The target is a transcriptional regulator from Collinsella: MAFTETLKAVMDAKNLRSVDITSDEITAPYLSRLLKGKVKEPTWQKALVIINSLDMTVDEFCDLEAKLNAKHDSTTQDKEE

The starting antibody Fv, with heavy (H:) and light (L:) chains each numbered sequentially, is: VH: QVQLQESGPGLVAPSQSLSITCTVSGFSLTSTFLNWVRQPPGKGLEWLGMIIKKRFEFYNSALKSRLSISKDNSKSQVFLKMNSLHTDDTARYYCARETSSPLLYWGQGTTVTVSS VL: DIVLTQSPASLSASVGETVTITCRASGNIGDFLAWYQQKQGKSPQLLVYYVDKLADGVPSRFSGSGSGTQYSLKINSLQPDDFGSYYCQHSYIIVTFGGGTKLEIK

Backbone model:
């Protein structure tokens, strides 16, 4: 959920297409299911491959994910980032 | 104490390039989203772009072709460059730090006038 | 890109009145809405973020509300120090400001 929303946001902001993300490790059918919300969360190894294909570091992606997800968790307020 | 201070050329001729430096203190550039915003005289705020952590940048789509943002973490500086200036690029230019809230800390801004 | 339309563009009101400024988004922006105050010759200052959360030090007479595409900033019991310009902002990855509302105290 939070991973996929962040991935979509980066793709939109950078004008990236699915073909810019797909690889031997991240197949087109897998990425399609992920972007449609039919995959709950990628494995951490698939997540690392995807993040690298965005030309981002894990830290950059995680900071952005925390920013975009912070208000979804505003009622709990147990995660400060 | 968190501080941001912009410095720029003041007056620039049309068709030339603009370079502005944001010098920061009281926080690490590696831990923040740093944004550039401008305001033409008597007009509203316009976001130009941001840089996160290492070198990952996002820009206002209308201005993207003329802008670049970079930083030097060892000098605690962020740089804005704008090419092919027009007179309507005359504005006050701000850098602003994003924290857990949107843009909480702003510099005082630096005025750039684009005129012959 | 999201476009934010503020209304009114300018507003005059007396001390003690309650005013409401609106911000309409061209698409659903959810909770990604903030409000800034800018006094003449000064940098903008954050008032409200995530629609309805007050920034530190902001008086409780300021309040934000809204959802979807329609958002409002309400200032109860208007004070002389409240005059200036107000901007709504959408901030997801790309940041957009509304056109501003100039509030003048009679």
């Amino acid at each position: 959920m939070a991973f996929t929303e962040t991935l979509k946001a980066v793709m939109d902001a950078k004008n990236l297409r699915s073909v810019d993300i797909t690889s031997d490790e991240i197949t087109a059918p897998y990425l399609s299911r992920l972007l449609k919300g039919k995959v709950k969360e990628p494995t951490w190894q698939k997540a690392l491959v995807i993040i690298n294909s965005l030309d981002m570091t894990v830290d950059e992606f995680c900071d952005l994910e925390a920013k975009l997800n912070a208000k979804h968790d505003s009622t709990t307020q147990d995660k400060e980032e | 104490q968190v501080q941001l201070q912009e410095s720029g050329p003041g007056l620039v001729a049309p068709s030339q390039s603009l370079s502005i430096t944001c010098t920061v203190s009281g926080f690490s550039l590696t831990s923040t989203f740093l944004n550039w915003v401008r305001q033409p005289p008597g007009k509203g705020l316009e976001w130009l772009g941001m840089i996160i952590k290492k070198r990952f940048e996002f820009y206002n789509s209308a201005l993207k072709s003329r802008l670049s943002i970079s930083k030097d973490n060892s000098k605690s500086q962020v740089f804005l460059k704008m090419n092919s200036l027009h007179t309507d690029d005359t504005a006050r230019y701000y850098c602003a730090r994003e924290t857990s809230s949107p843009l909480l800390y702003w510099g005082q801004g630096t005025t750039v006038t684009v005129s012959s | 890109d999201i476009v934010l339309t503020q209304s009114p563009a300018s507003l005059s009101a007396s001390v003690g009145e309650t005013v409401t400024i609106t911000c309409r988004a061209s698409g659903n922006i959810g909770d990604f809405l903030a409000w800034y105050q800018q006094k003449q010759g000064k940098s903008p200052q954050l008032l409200v973020y995530y629609v309805d959360k007050l920034a530190d030090g902001v008086p409780s007479r300021f309040s934000g509300s809204g959802s979807g595409t329609q958002y409002s900033l309400k200032i109860n019991s208007l004070q002389p120090d409240d005059f200036g310009s107000y901007y709504c902002q959408h901030s997801y990855i790309i940041v957009t400001f509304g056109g501003g509302t100039k509030l003048e105290i009679k």

All structures, and all verdicts on whether a swap helps, harms or preserves binding, are computed rather than measured.

## Position L:93

Swapping I to V at position L:93 leaves predicted binding about the same. The shorter side chain still touches target A9, A13 and L64, and trades V10 for L68, suggesting that either aliphatic residue suits this nonpolar patch. The starting design remains the parent sequence.

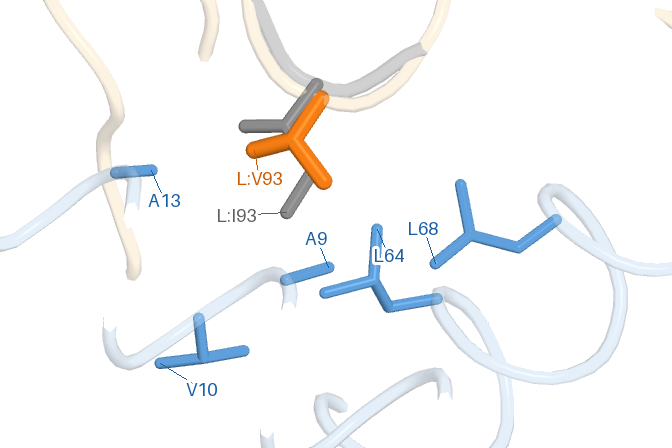
I (gray) to V (orange) at position L:93, with target A9, V10, A13, L64 and L68 (blue). In every panel, a dashed line is a polar contact in that particular model; the text follows the consensus of the predictions, so the two can differ.

## Position H:57

The mutant with E to T at position H:57 is expected to be a much stronger binder and becomes the parent sequence. Both residues make a backbone hydrogen bond to target K14, while H:F56 loses contact with target V10. These contacts do not explain the large gain.

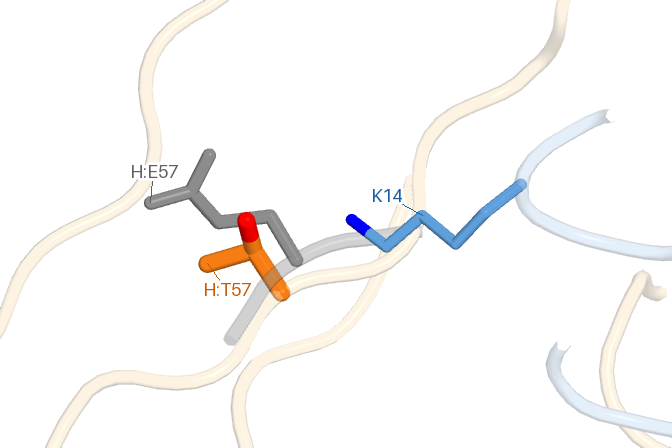
E to T at position H:57, with target K14.

## Positions H:26 and H:99

With G to H at position H:26 and T to I at position H:99, the modelled interaction holds steady. Neither position contacts the target consistently, before or after, and neither swap is kept.

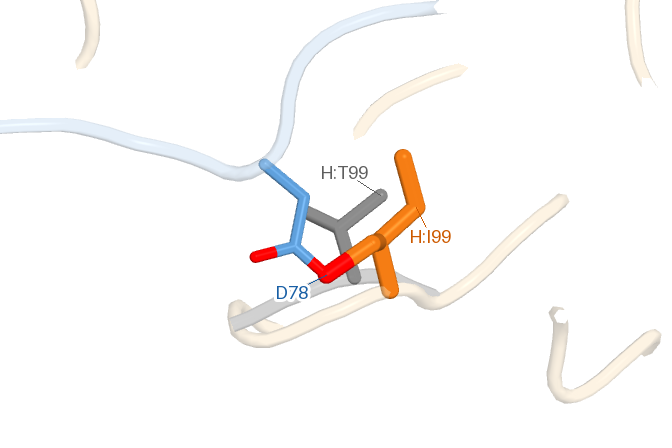
T to I at position H:99, with target D78.

## Position H:54

K to R at position H:54 is neither favored nor disfavored by the calculation, so lysine stays. Arginine preserves both the positive charge and the backbone hydrogen bond to target E60.

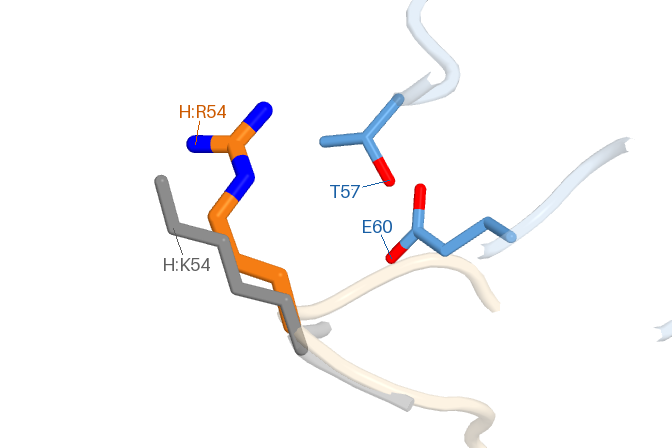
K to R at position H:54, with target T57 and E60.

## Position H:98

E to T at position H:98 is predicted to destabilize the complex severely and is discarded. The glutamate lies against target K67 and forms a salt bridge that short, neutral threonine cannot make. That loss is a likely cause, although the mutant cannot be placed reliably on the target.

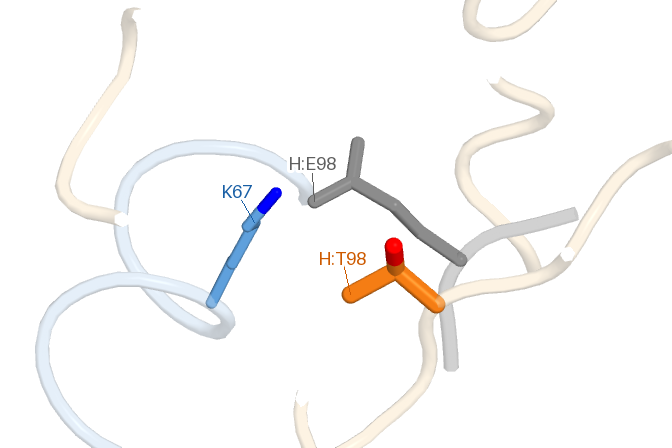
E to T at position H:98, with target K67.

## Position H:27

F to Y at position H:27 is expected to give a comparable binder and is not retained. With or without the hydroxyl, the ring has no lasting contact with the target.

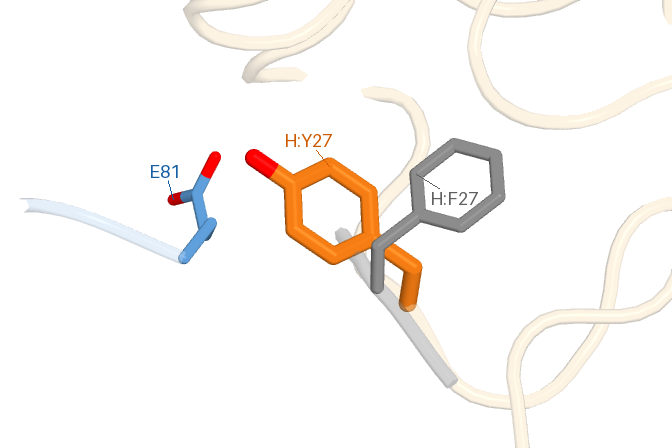
F to Y at position H:27, with target E81.

## Position H:52

After I to Q at position H:52, the modelled interaction is about as strong, and the parent sequence stands. Glutamine keeps the contact with target E60 and adds L64. Changes elsewhere may offset one another: among them, H:R97 gains a salt bridge to target E80, while H:K53 stops resting against target D59 and E60.

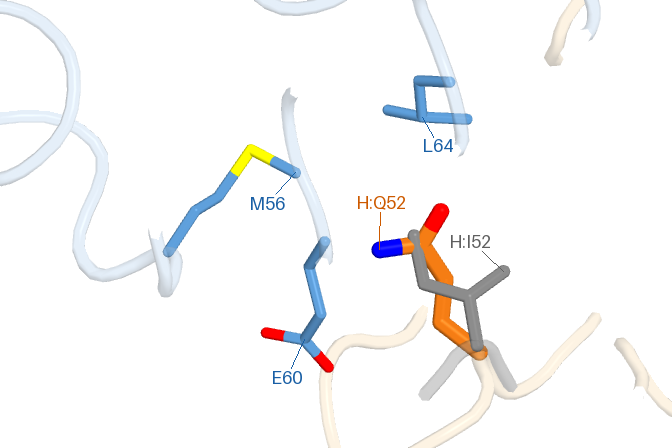
I to Q at position H:52, with target M56, E60 and L64.

## Position H:100

S to E at position H:100 has little effect on predicted binding, so serine remains. Neither residue engages the target steadily, leaving the added charge without a partner there.

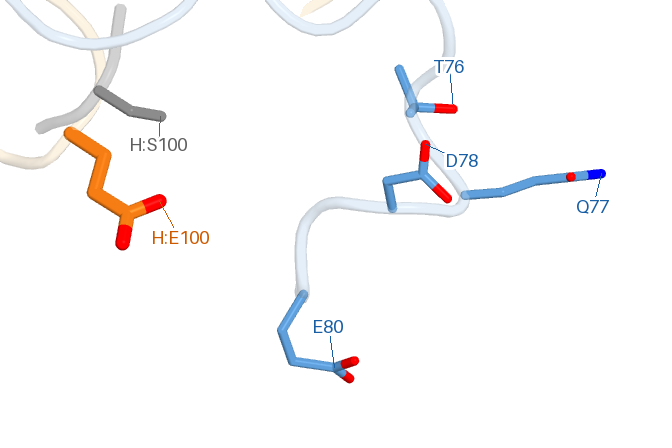
S to E at position H:100, with target T76, Q77, D78 and E80.

## Position H:56

F to A at position H:56 is predicted to boost binding and enters the parent sequence. Alanine gives up target K14 and D55 but keeps M56 and E60, including the backbone hydrogen bond to E60. Meanwhile, H:F58 gains target V10 and M56, and H:K64 hydrogen-bonds to the backbone of target K14, although light-chain contacts with target K71 lapse. Removing one ring may let its neighbor settle onto the nonpolar surface.

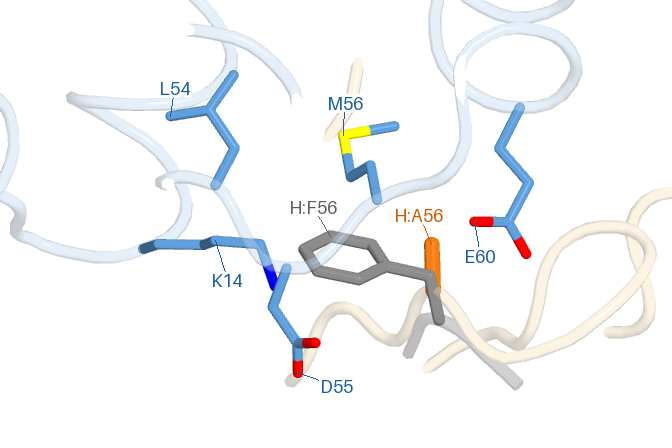
F to A at position H:56, with target K14, L54, D55, M56 and E60.

## Position H:58

F to T at position H:58 is strongly disfavored by the calculation and is dropped. The phenylalanine covers target V10, A13, K14, M56 and L64, probably too broad and hydrophobic a surface for threonine. The mutant's own binding geometry is uncertain.

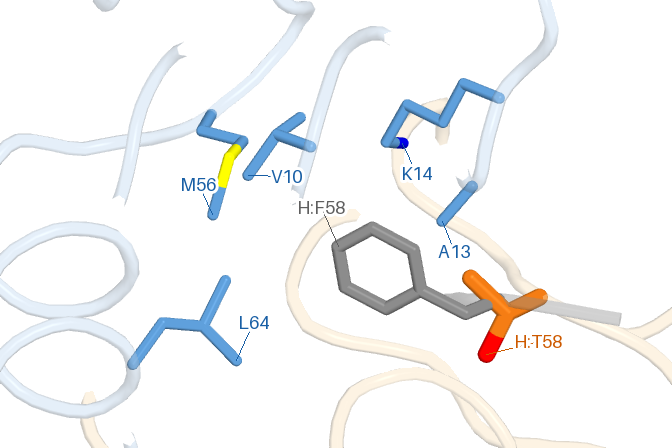
F to T at position H:58, with target V10, A13, K14, M56 and L64.

## Position H:100 again

S to A at position H:100 is predicted to preserve binding, and the parent sequence is unchanged. Serine only grazes target D78 and alanine has no regular partner, so the hydroxyl appears dispensable.

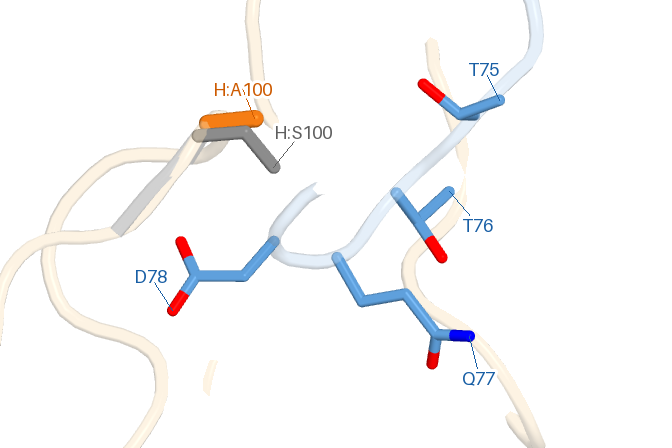
S to A at position H:100, with target T75, T76, Q77 and D78.

## Position L:92

The mutant carrying Y to L at position L:92 is expected to be a weaker binder and is set aside. Leucine retains target L68 and the backbone hydrogen bond to K67 but no longer reaches A9. Neighboring L:I93 also loses target L68. The longer aromatic side chain seems better able to span the two helices.

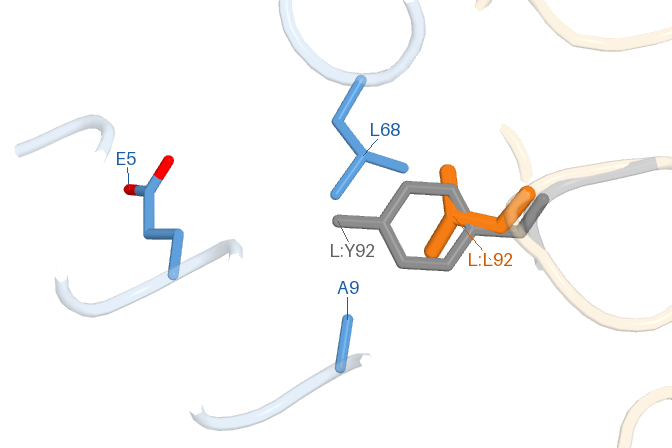
Y to L at position L:92, with target E5, A9 and L68.

## Positions H:54 and L:94

Together, K to H at position H:54 and I to L at position L:94 are predicted to stabilize the complex, and both are carried forward. Histidine keeps lysine's contact with target T57 and backbone hydrogen bond to E60, adding packing against E60 and a hydrogen bond to D59. H:K53 also gains a salt bridge to target D59, while L:L94 touches target A13 as isoleucine does. The new contacts cluster around the histidine, but neither swap is tested alone.

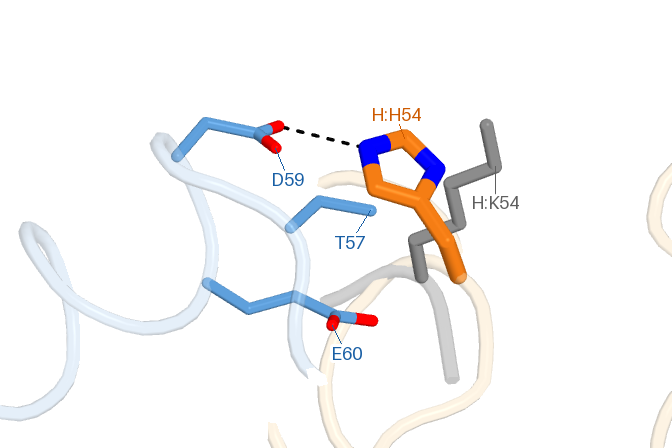
K to H at position H:54, with target T57, D59 and E60.

## Positions H:100 and L:32

Combining S to L at position H:100 with F to D at position L:32 is predicted to diminish binding, so neither is adopted. H:100 still has no stable contact. L:32 exchanges hydrophobic packing against target L68 for a salt bridge with K71. The H:K53 salt bridge to target D59 and the L:Y92 backbone hydrogen bond to target K67 both disappear, and the new charge pair apparently fails to compensate.

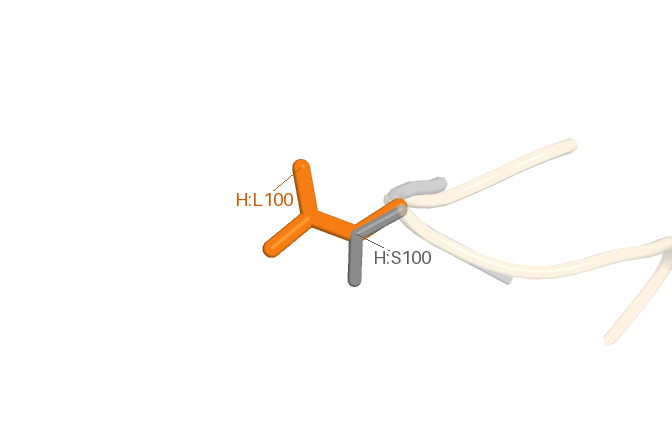
S to L at position H:100, with no target residue near enough to show.

## Positions H:54 and L:32

With H to R at position H:54 and F to D at position L:32, the modelled interaction gets much weaker, and the mutant is rejected. The antibody shifts on the target. Arginine keeps only the backbone hydrogen bond to target E60, and aspartate leaves target L68 to touch K71 without a salt bridge. Both swaps plausibly contribute, but their shares are unresolved.

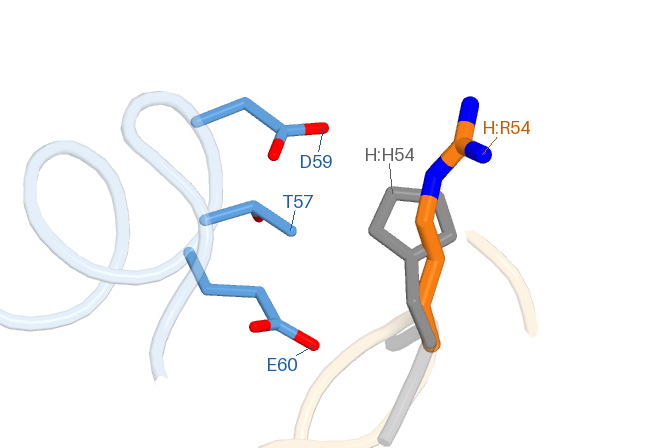
H to R at position H:54, with target T57, D59 and E60.

## Final design and target preferences

The best design combines H:T57, H:A56, H:H54 and L:L94, and is expected to be a much stronger binder than the start, with a confidently modelled interface.

Its sequence is: VH: QVQLQESGPGLVAPSQSLSITCTVSGFSLTSTFLNWVRQPPGKGLEWLGMIIKHRATFYNSALKSRLSISKDNSKSQVFLKMNSLHTDDTARYYCARETSSPLLYWGQGTTVTVSS VL: DIVLTQSPASLSASVGETVTITCRASGNIGDFLAWYQQKQGKSPQLLVYYVDKLADGVPSRFSGSGSGTQYSLKINSLQPDDFGSYYCQHSYILVTFGGGTKLEIK

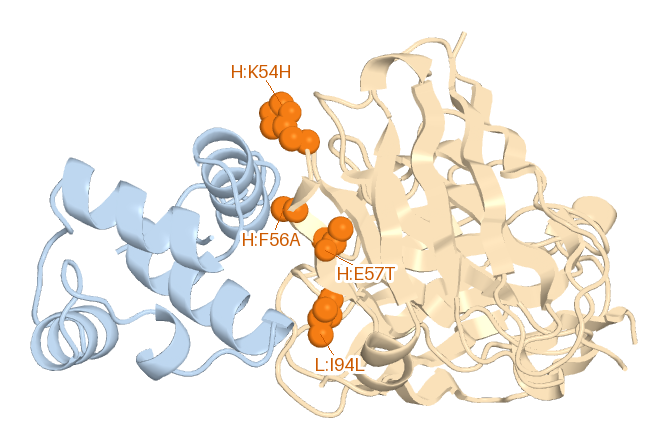
The final complex, with the target pale blue, the binder pale orange and side chains that differ from the start as orange spheres.

The predictions favor hydrophobic coverage of the target's helices: aromatic H:F58 over V10, M56 and L64, aromatic L:Y92 across A9 and L68, and aliphatic residues at L:93 and L:94 beside A13. H:F33, which is never varied, and L:F32 extend this coverage. They also favor complementary polar groups, with acidic H:E98 facing target K67, and basic H:K53 and hydrogen-bonding H:H54 facing the acidic patch of target D59, E60 and D63. Where H:56 and H:57 bond through the backbone, alanine and threonine are preferred to the larger starting residues.

The swaps to avoid are those that remove the rings at H:58 or L:92 or the charge at H:98, and probably aspartate at L:32, which is tested only in pairs. The swaps tried at H:26, H:27, H:99 and H:100, which lack firm target contacts, offer no predicted gain.